A helical protein surface that mixes hydrocarbon side chains with charged ones poses a double problem: a partner must cover the nonpolar groups closely without stranding the charges away from water. The target here, a HEPN domain protein from Methanobrevibacter, offers such a surface, and the binder is a helical miniprotein of 78 residues.

Target sequence: MNMDEVNGYMDLAVEELSMAQILFDAGKYRGSVTHSYYAMFDAAKALLLMHDFVSKKHDTILTQFSKDYVLEDDFSQDIYQHYSDAKKLRRKSSYDFTVNFNKQEALDCLVHAEEFIAEARRFL

Starting binder: RARLEVRDAFIEVVEAFVRLRRAIPRGDPSEPLRELNEAFDRFVELHRRAYGGQESAQLEYLQRRVARVLELLRERSR

Co-folded model of the target and the binder:
Amino acid sequence: MNMDEVNGYMDLAVEELSMAQILFDAGKYRGSVTHSYYAMFDAAKALLLMHDFVSKKHDTILTQFSKDYVLEDDFSQDIYQHYSDAKKLRRKSSYDFTVNFNKQEALDCLVHAEEFIAEARRFL
Amino acid sequence: RARLEVRDAFIEVVEAFVRLRRAIPRGDPSEPLRELNEAFDRFVELHRRAYGGQESAQLEYLQRRVARVLELLRERSR
Repeated sequence: MNMDEVNGYMDLAVEELSMAQILFDAGKYRGSVTHSYYAMFDAAKALLLMHDFVSKKHDTILTQFSKDYVLEDDFSQDIYQHYSDAKKLRRKSSYDFTVNFNKQEALDCLVHAEEFIAEARRFL
Repeated sequence: RARLEVRDAFIEVVEAFVRLRRAIPRGDPSEPLRELNEAFDRFVELHRRAYGGQESAQLEYLQRRVARVLELLRERSR
């Protein structure tokens, strides 16, 4: 375990959250949703690195996170579901350039990313 | 290392904001609101020491979020 790298992923997660807010304020809701997801993805990577697990694949990170933190520890299932749902939204928007998000959907995703980061901090 | 303290303080404000959001629909928001104000004041002080009073995306983010929640609570309270 390398705490400098764990802290690096958490720094990225906070930066993604800040970017999501900037894009939200600019009415760029697709971008806001994407960065909200990446905030959760980066925080998940930080937590998995605490277990010496590293991957670049979105599905692999989600699956291993569920095992290590939701099944085998006490990470909130509801908050984990926010991350899982956001991944589905990112994938959907990546395949279909016509997918758009309204203000409320982007705000919900931003709020969910905040909740995920707050929950993740309990494990650092 | 000063920047690590600023990042940790940022997340403490986010945690307080989450607790306040949970309290607004059904509970008394007084204690979560007090916690939010205290966490935000700590963040601002640490940020100022680390960045010399310069703007940052983190500071701007928290200022906007805190201001909106406080405005919402004032409107609902009177």

All structures and effects on binding are a prediction model's presumably reasonable guesses, not measurements. Each design makes a substitution in the working design, the best so far, and is compared with it. Substituted positions always belong to the binder.

The first design carries R21→I, in helix 1, where the arginine lies against target V111 and forms a salt bridge with target E114. It is a poorer predicted binder, and the model cannot place it with confidence. Isoleucine might supply hydrocarbon for the valine, but it has no charge to offer the glutamate, which may account for the loss.

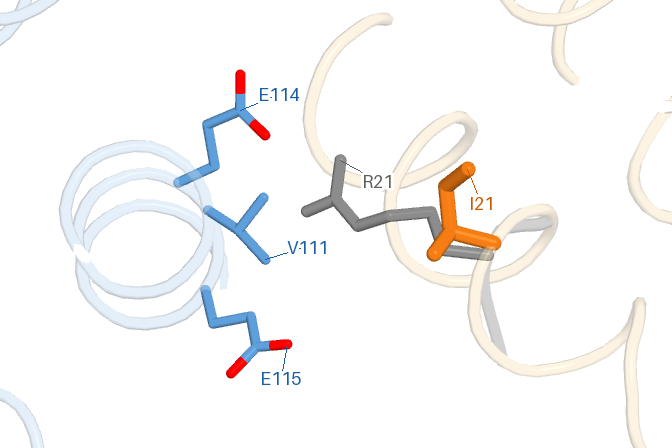
R21→I overlaid on the earlier pose near target V111, E114 and E115, with the old side chain gray, the new one orange and target residues blue. Here and below, any dashes link polar atoms that lie close in one sampled model; a bond that most other predictions lack is treated as absent in the text.

A turn earlier in the helix, V18→I adds one carbon to a side chain resting on target E115. The design scores far below the working design and has no reliable pose. The space between the helices may be too tight for even this addition.

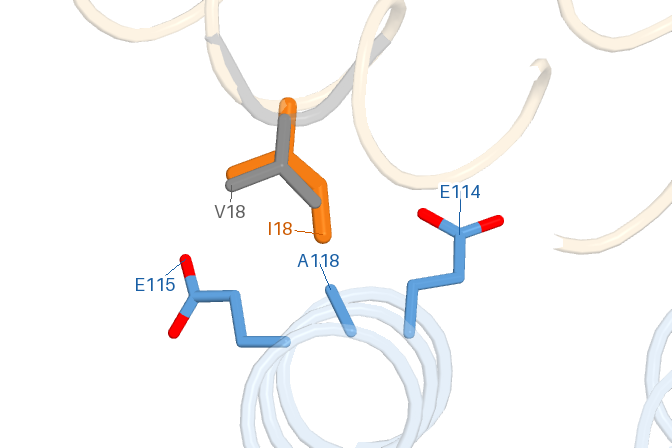
V18→I overlaid on the earlier pose, with target E114, E115 and A118.

R22→L replaces an arginine that only grazes target I79. This design is superior by the score and becomes the working design. The leucine makes no lasting contact with the target, so the interface does not explain the gain.

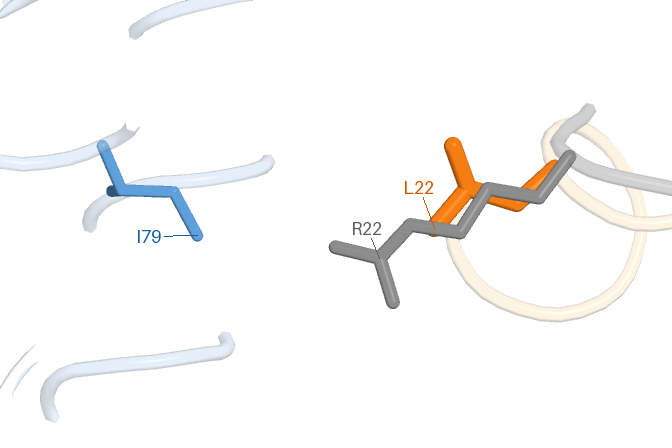
R22→L, with target I79.

R7→Q alters a residue that hydrogen-bonds to target N7, including its backbone, pairs with D11, and lies along M10 and V14. The design is much less likely to bind, by the model, and its placement is uncertain. Glutamine can form hydrogen bonds, but it probably lacks the reach and charge to serve all these partners.

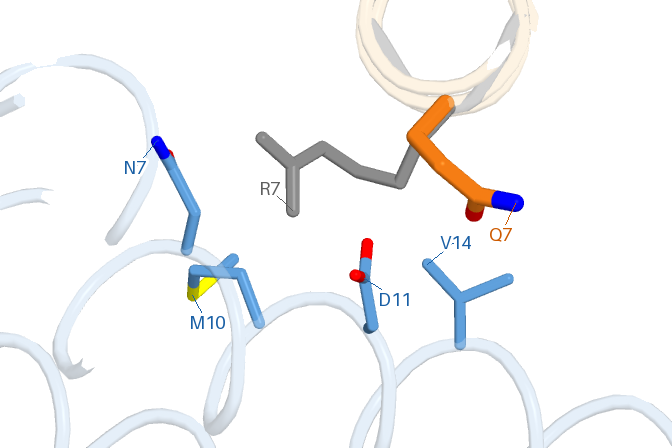
R7→Q overlaid on the earlier pose, with target N7, M10, D11 and V14.

I11→M exchanges a branched side chain, seated against target V14, I117 and R121, for a flexible one. The score is essentially unchanged, and isoleucine stays. Methionine keeps those contacts and reaches target M10, while binder R7 adds packing against target N7. Either nonpolar side chain apparently fills the space adequately.

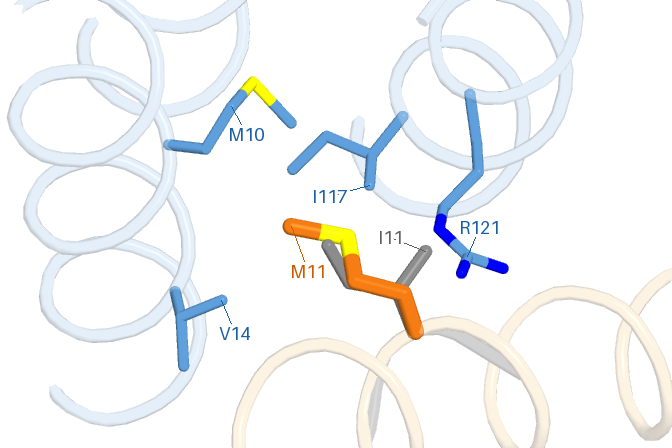
I11→M, with target M10, V14, I117 and R121.

In helix 3, A57→Q lengthens a residue that just brushes target S18. The substitution is predicted to be harmless, but brings no clear gain and is not kept. Glutamine reaches target I22, a contact presumably too peripheral to matter.

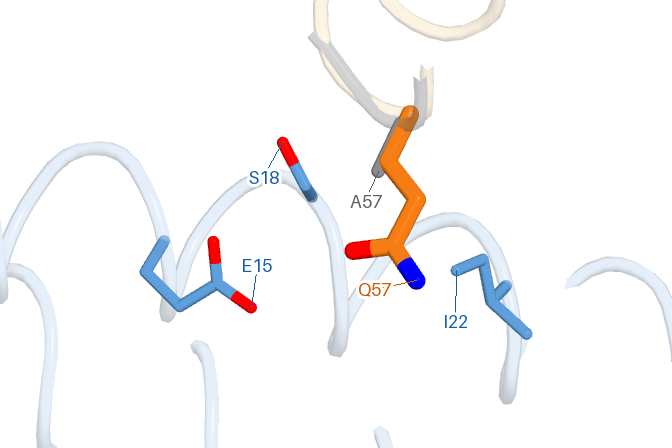
A57→Q, with target E15, S18 and I22.

Next door, Q58→K puts a charge on a residue that touches target V14. The result is a far poorer predicted binder with no dependable pose. An ammonium group may be costly to hold beside the valine's hydrocarbon.

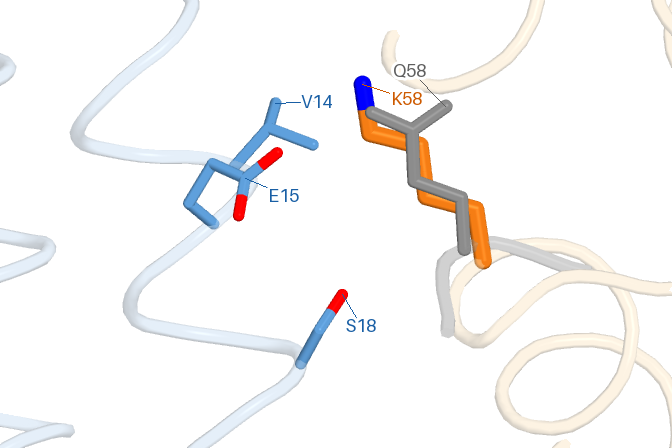
Q58→K overlaid on the earlier pose, with target V14, E15 and S18.

I11→A trims the side chain that meets target V14, I117 and R121 to a methyl group. The design scores far lower, and the model settles on no convincing complex. Alanine probably leaves a gap where isoleucine and methionine make contact.

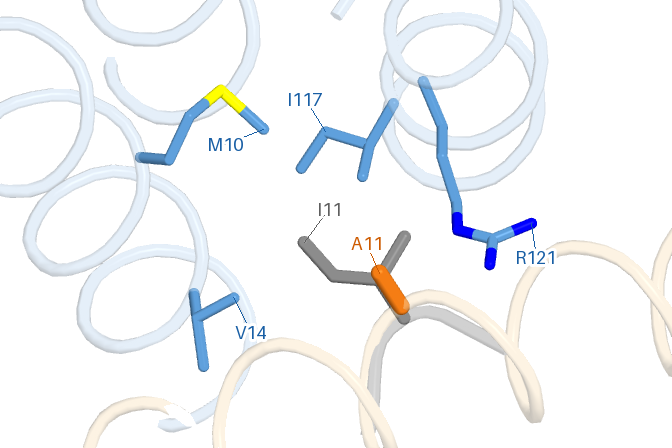
I11→A overlaid on the earlier pose, with target M10, V14, I117 and R121.

I11→K offers the same three target residues a long chain with a charged tip. It is predicted to be very harmful, and the pose is uncertain. Lysine resembles methionine in reach, so the likelier fault is a positive charge among nonpolar groups and next to target R121.

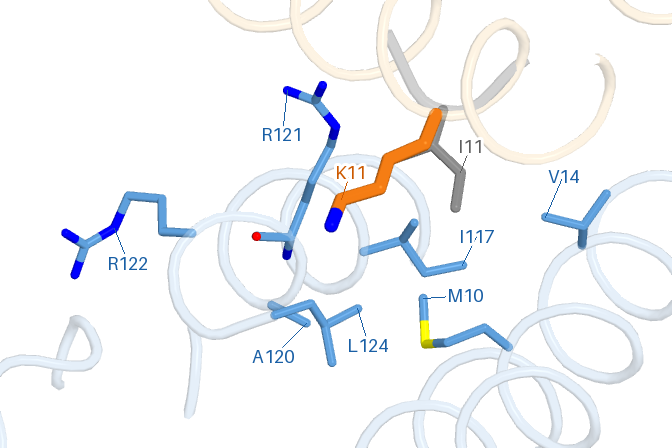
I11→K overlaid on the earlier pose, with target M10, V14, I117, A120, R121, R122 and L124.

R65→Q removes the helix 3 arginine that forms a salt bridge with target E114. The design is greatly inferior by the score and cannot be confidently docked. The lost charge could be responsible, but so could a poor fit of the new amide; this comparison cannot separate them.

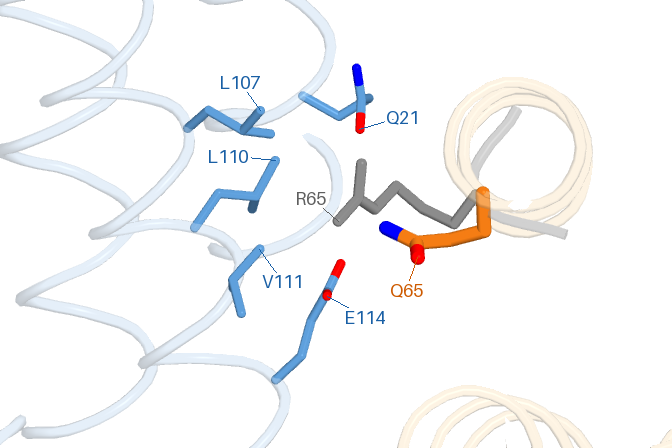
R65→Q overlaid on the earlier pose, with target Q21, L107, L110, V111 and E114.

I11→Q places a neutral amide where isoleucine contacts target V14, I117 and R121. By the model, binding becomes much less likely, with no trustworthy pose. Glutamine is close to methionine in size, which suggests that polarity is unwelcome here even without a charge.

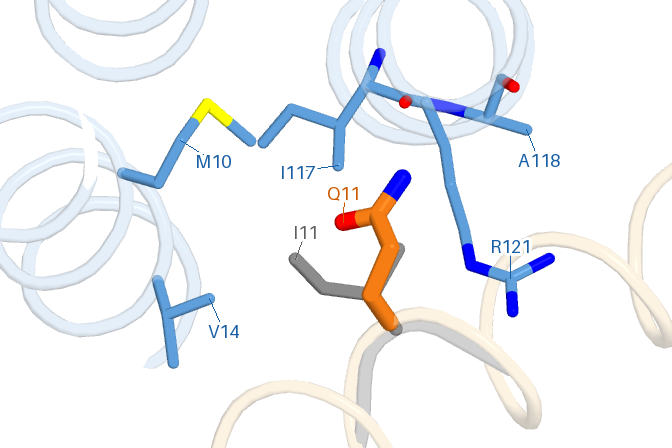
I11→Q overlaid on the earlier pose, with target M10, V14, I117, A118 and R121.

Q58→W swaps the glutamine beside target V14 for a large aromatic group. This design falls far below the working design in score, and its position is doubtful. Tryptophan and lysine both extend farther than glutamine, so limited room may explain both results.

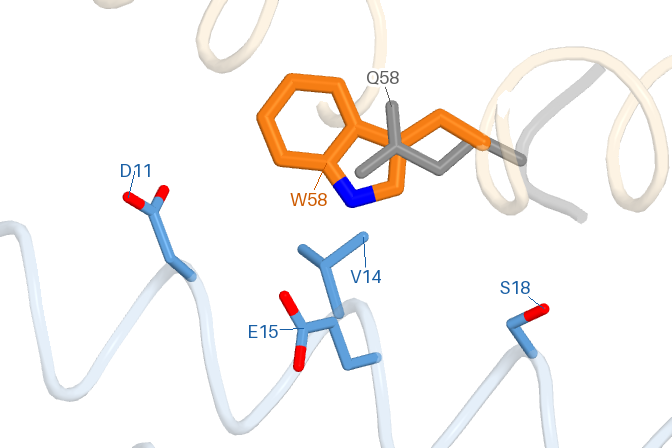
Q58→W, with target D11, V14, E15 and S18.

F10→H changes the ring that covers target V14 and L17. The design is a much poorer predicted binder, without a well-defined pose. Histidine remains aromatic, but its smaller, polar ring is probably a poor cover for two aliphatic side chains.

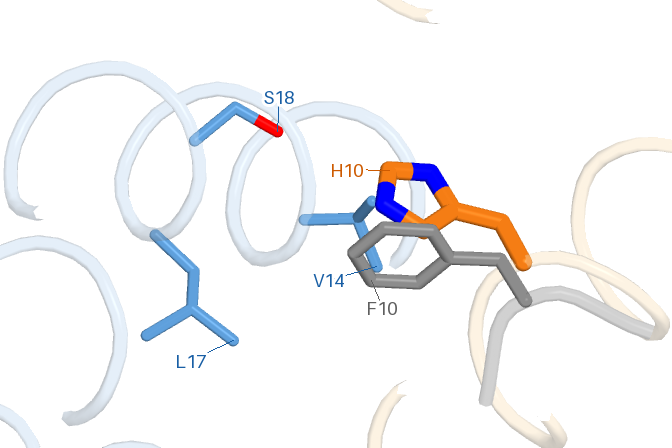
F10→H, with target V14, L17 and S18.

E15→V replaces a glutamate that lies against target A118 and R121 and forms a salt bridge with the latter. The design is far superior by the score and becomes the working design, now carrying R22→L/E15→V. Valine keeps both packing contacts, and binder V18 now touches target A118 too. A compact hydrocarbon likely suits the alanine better than a carboxylate that must give up water, while binder E12 remains available to pair with target R121.

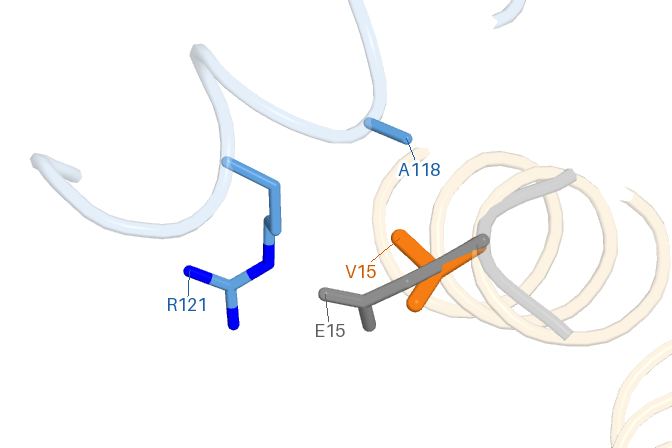
E15→V, with target A118 and R121.

R65→A cuts back the arginine paired with target E114. The substitution is predicted to be helpful and is carried forward. Alanine only skims target Q21 and E114, but binder R68, a turn along the helix, now hydrogen-bonds to the first and forms a salt bridge with the second. Binder Q58 loses its contact with target V14, and binder R64 stops packing against target D25, though their salt bridge persists. Alanine may make room for R68 in a way that glutamine does not. The glutamine design lacked E15→V, however, so size need not be the whole difference.

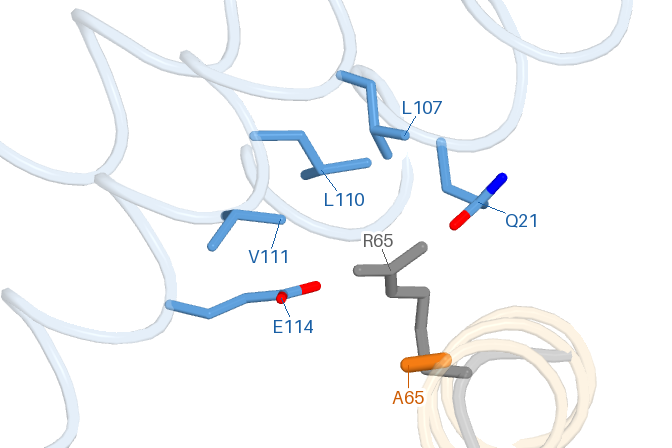
R65→A, with target Q21, L107, L110, V111 and E114.

V18→G strips away a side chain that now contacts target E114, E115 and A118. The design scores far below the working design and has no credible pose. Glycine forfeits the packing and tends to loosen helices. Together with the isoleucine result, this suggests a space closely matched to valine.

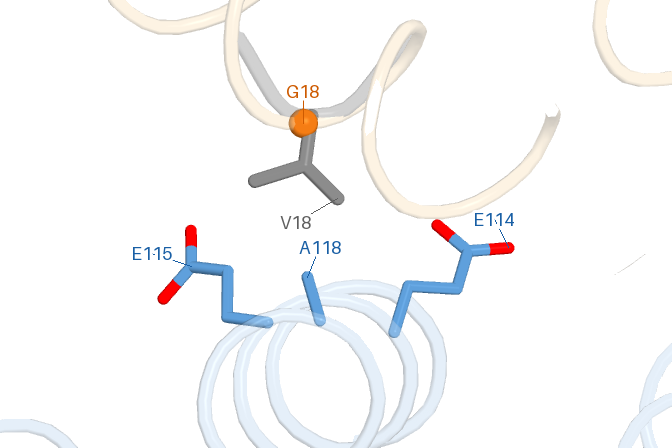
V18→G overlaid on the earlier pose, with target E114, E115 and A118.

The best design overall is R22→L/E15→V/R65→A, a far better predicted binder than the start, with a confidently modelled interface.

Final binder: RARLEVRDAFIEVVVAFVRLRLAIPRGDPSEPLRELNEAFDRFVELHRRAYGGQESAQLEYLQRAVARVLELLRERSR

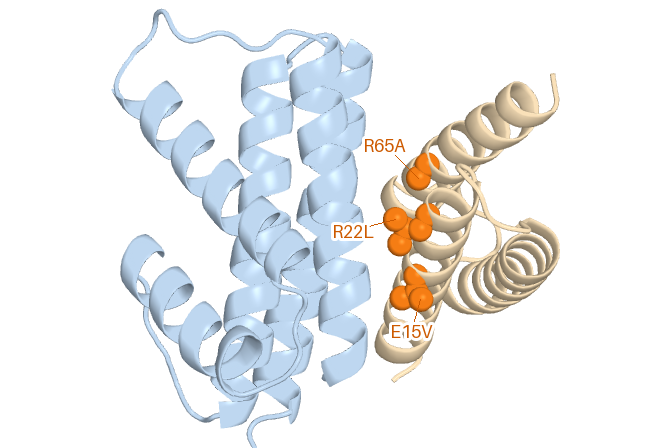
The whole final complex, with the target pale blue, the binder pale orange and side chains that differ from the start as orange spheres.

For this target, the predictions favor a closely fitted nonpolar stripe on binder helix 1: phenylalanine at 10 and isoleucine or methionine at 11 over target V14, and valines at 15 and 18 around target A118. They favor arginines beside that stripe, with binder R7 serving target N7 and D11, and binder R21 pairing with target E114. In helix 3, alanine at 65 is preferred, with R68 taking over the salt bridge to target E114. Binder E12, Y61 and R64 also engage target R121, E114 and D25, respectively, though their importance is untested. Leucine at 22 is favored for reasons the contacts do not reveal.

The predictions disfavor polar replacements at 10 and 11, too little bulk at 11, a larger or absent side chain at 18, longer residues at 58, glutamine at 65, and loss of the arginines at 7 and 21. A salt bridge alone is no reason to keep a residue: at 15 and 65, the model prefers a small nonpolar side chain, in each case with another binder residue pairing with the target's charge.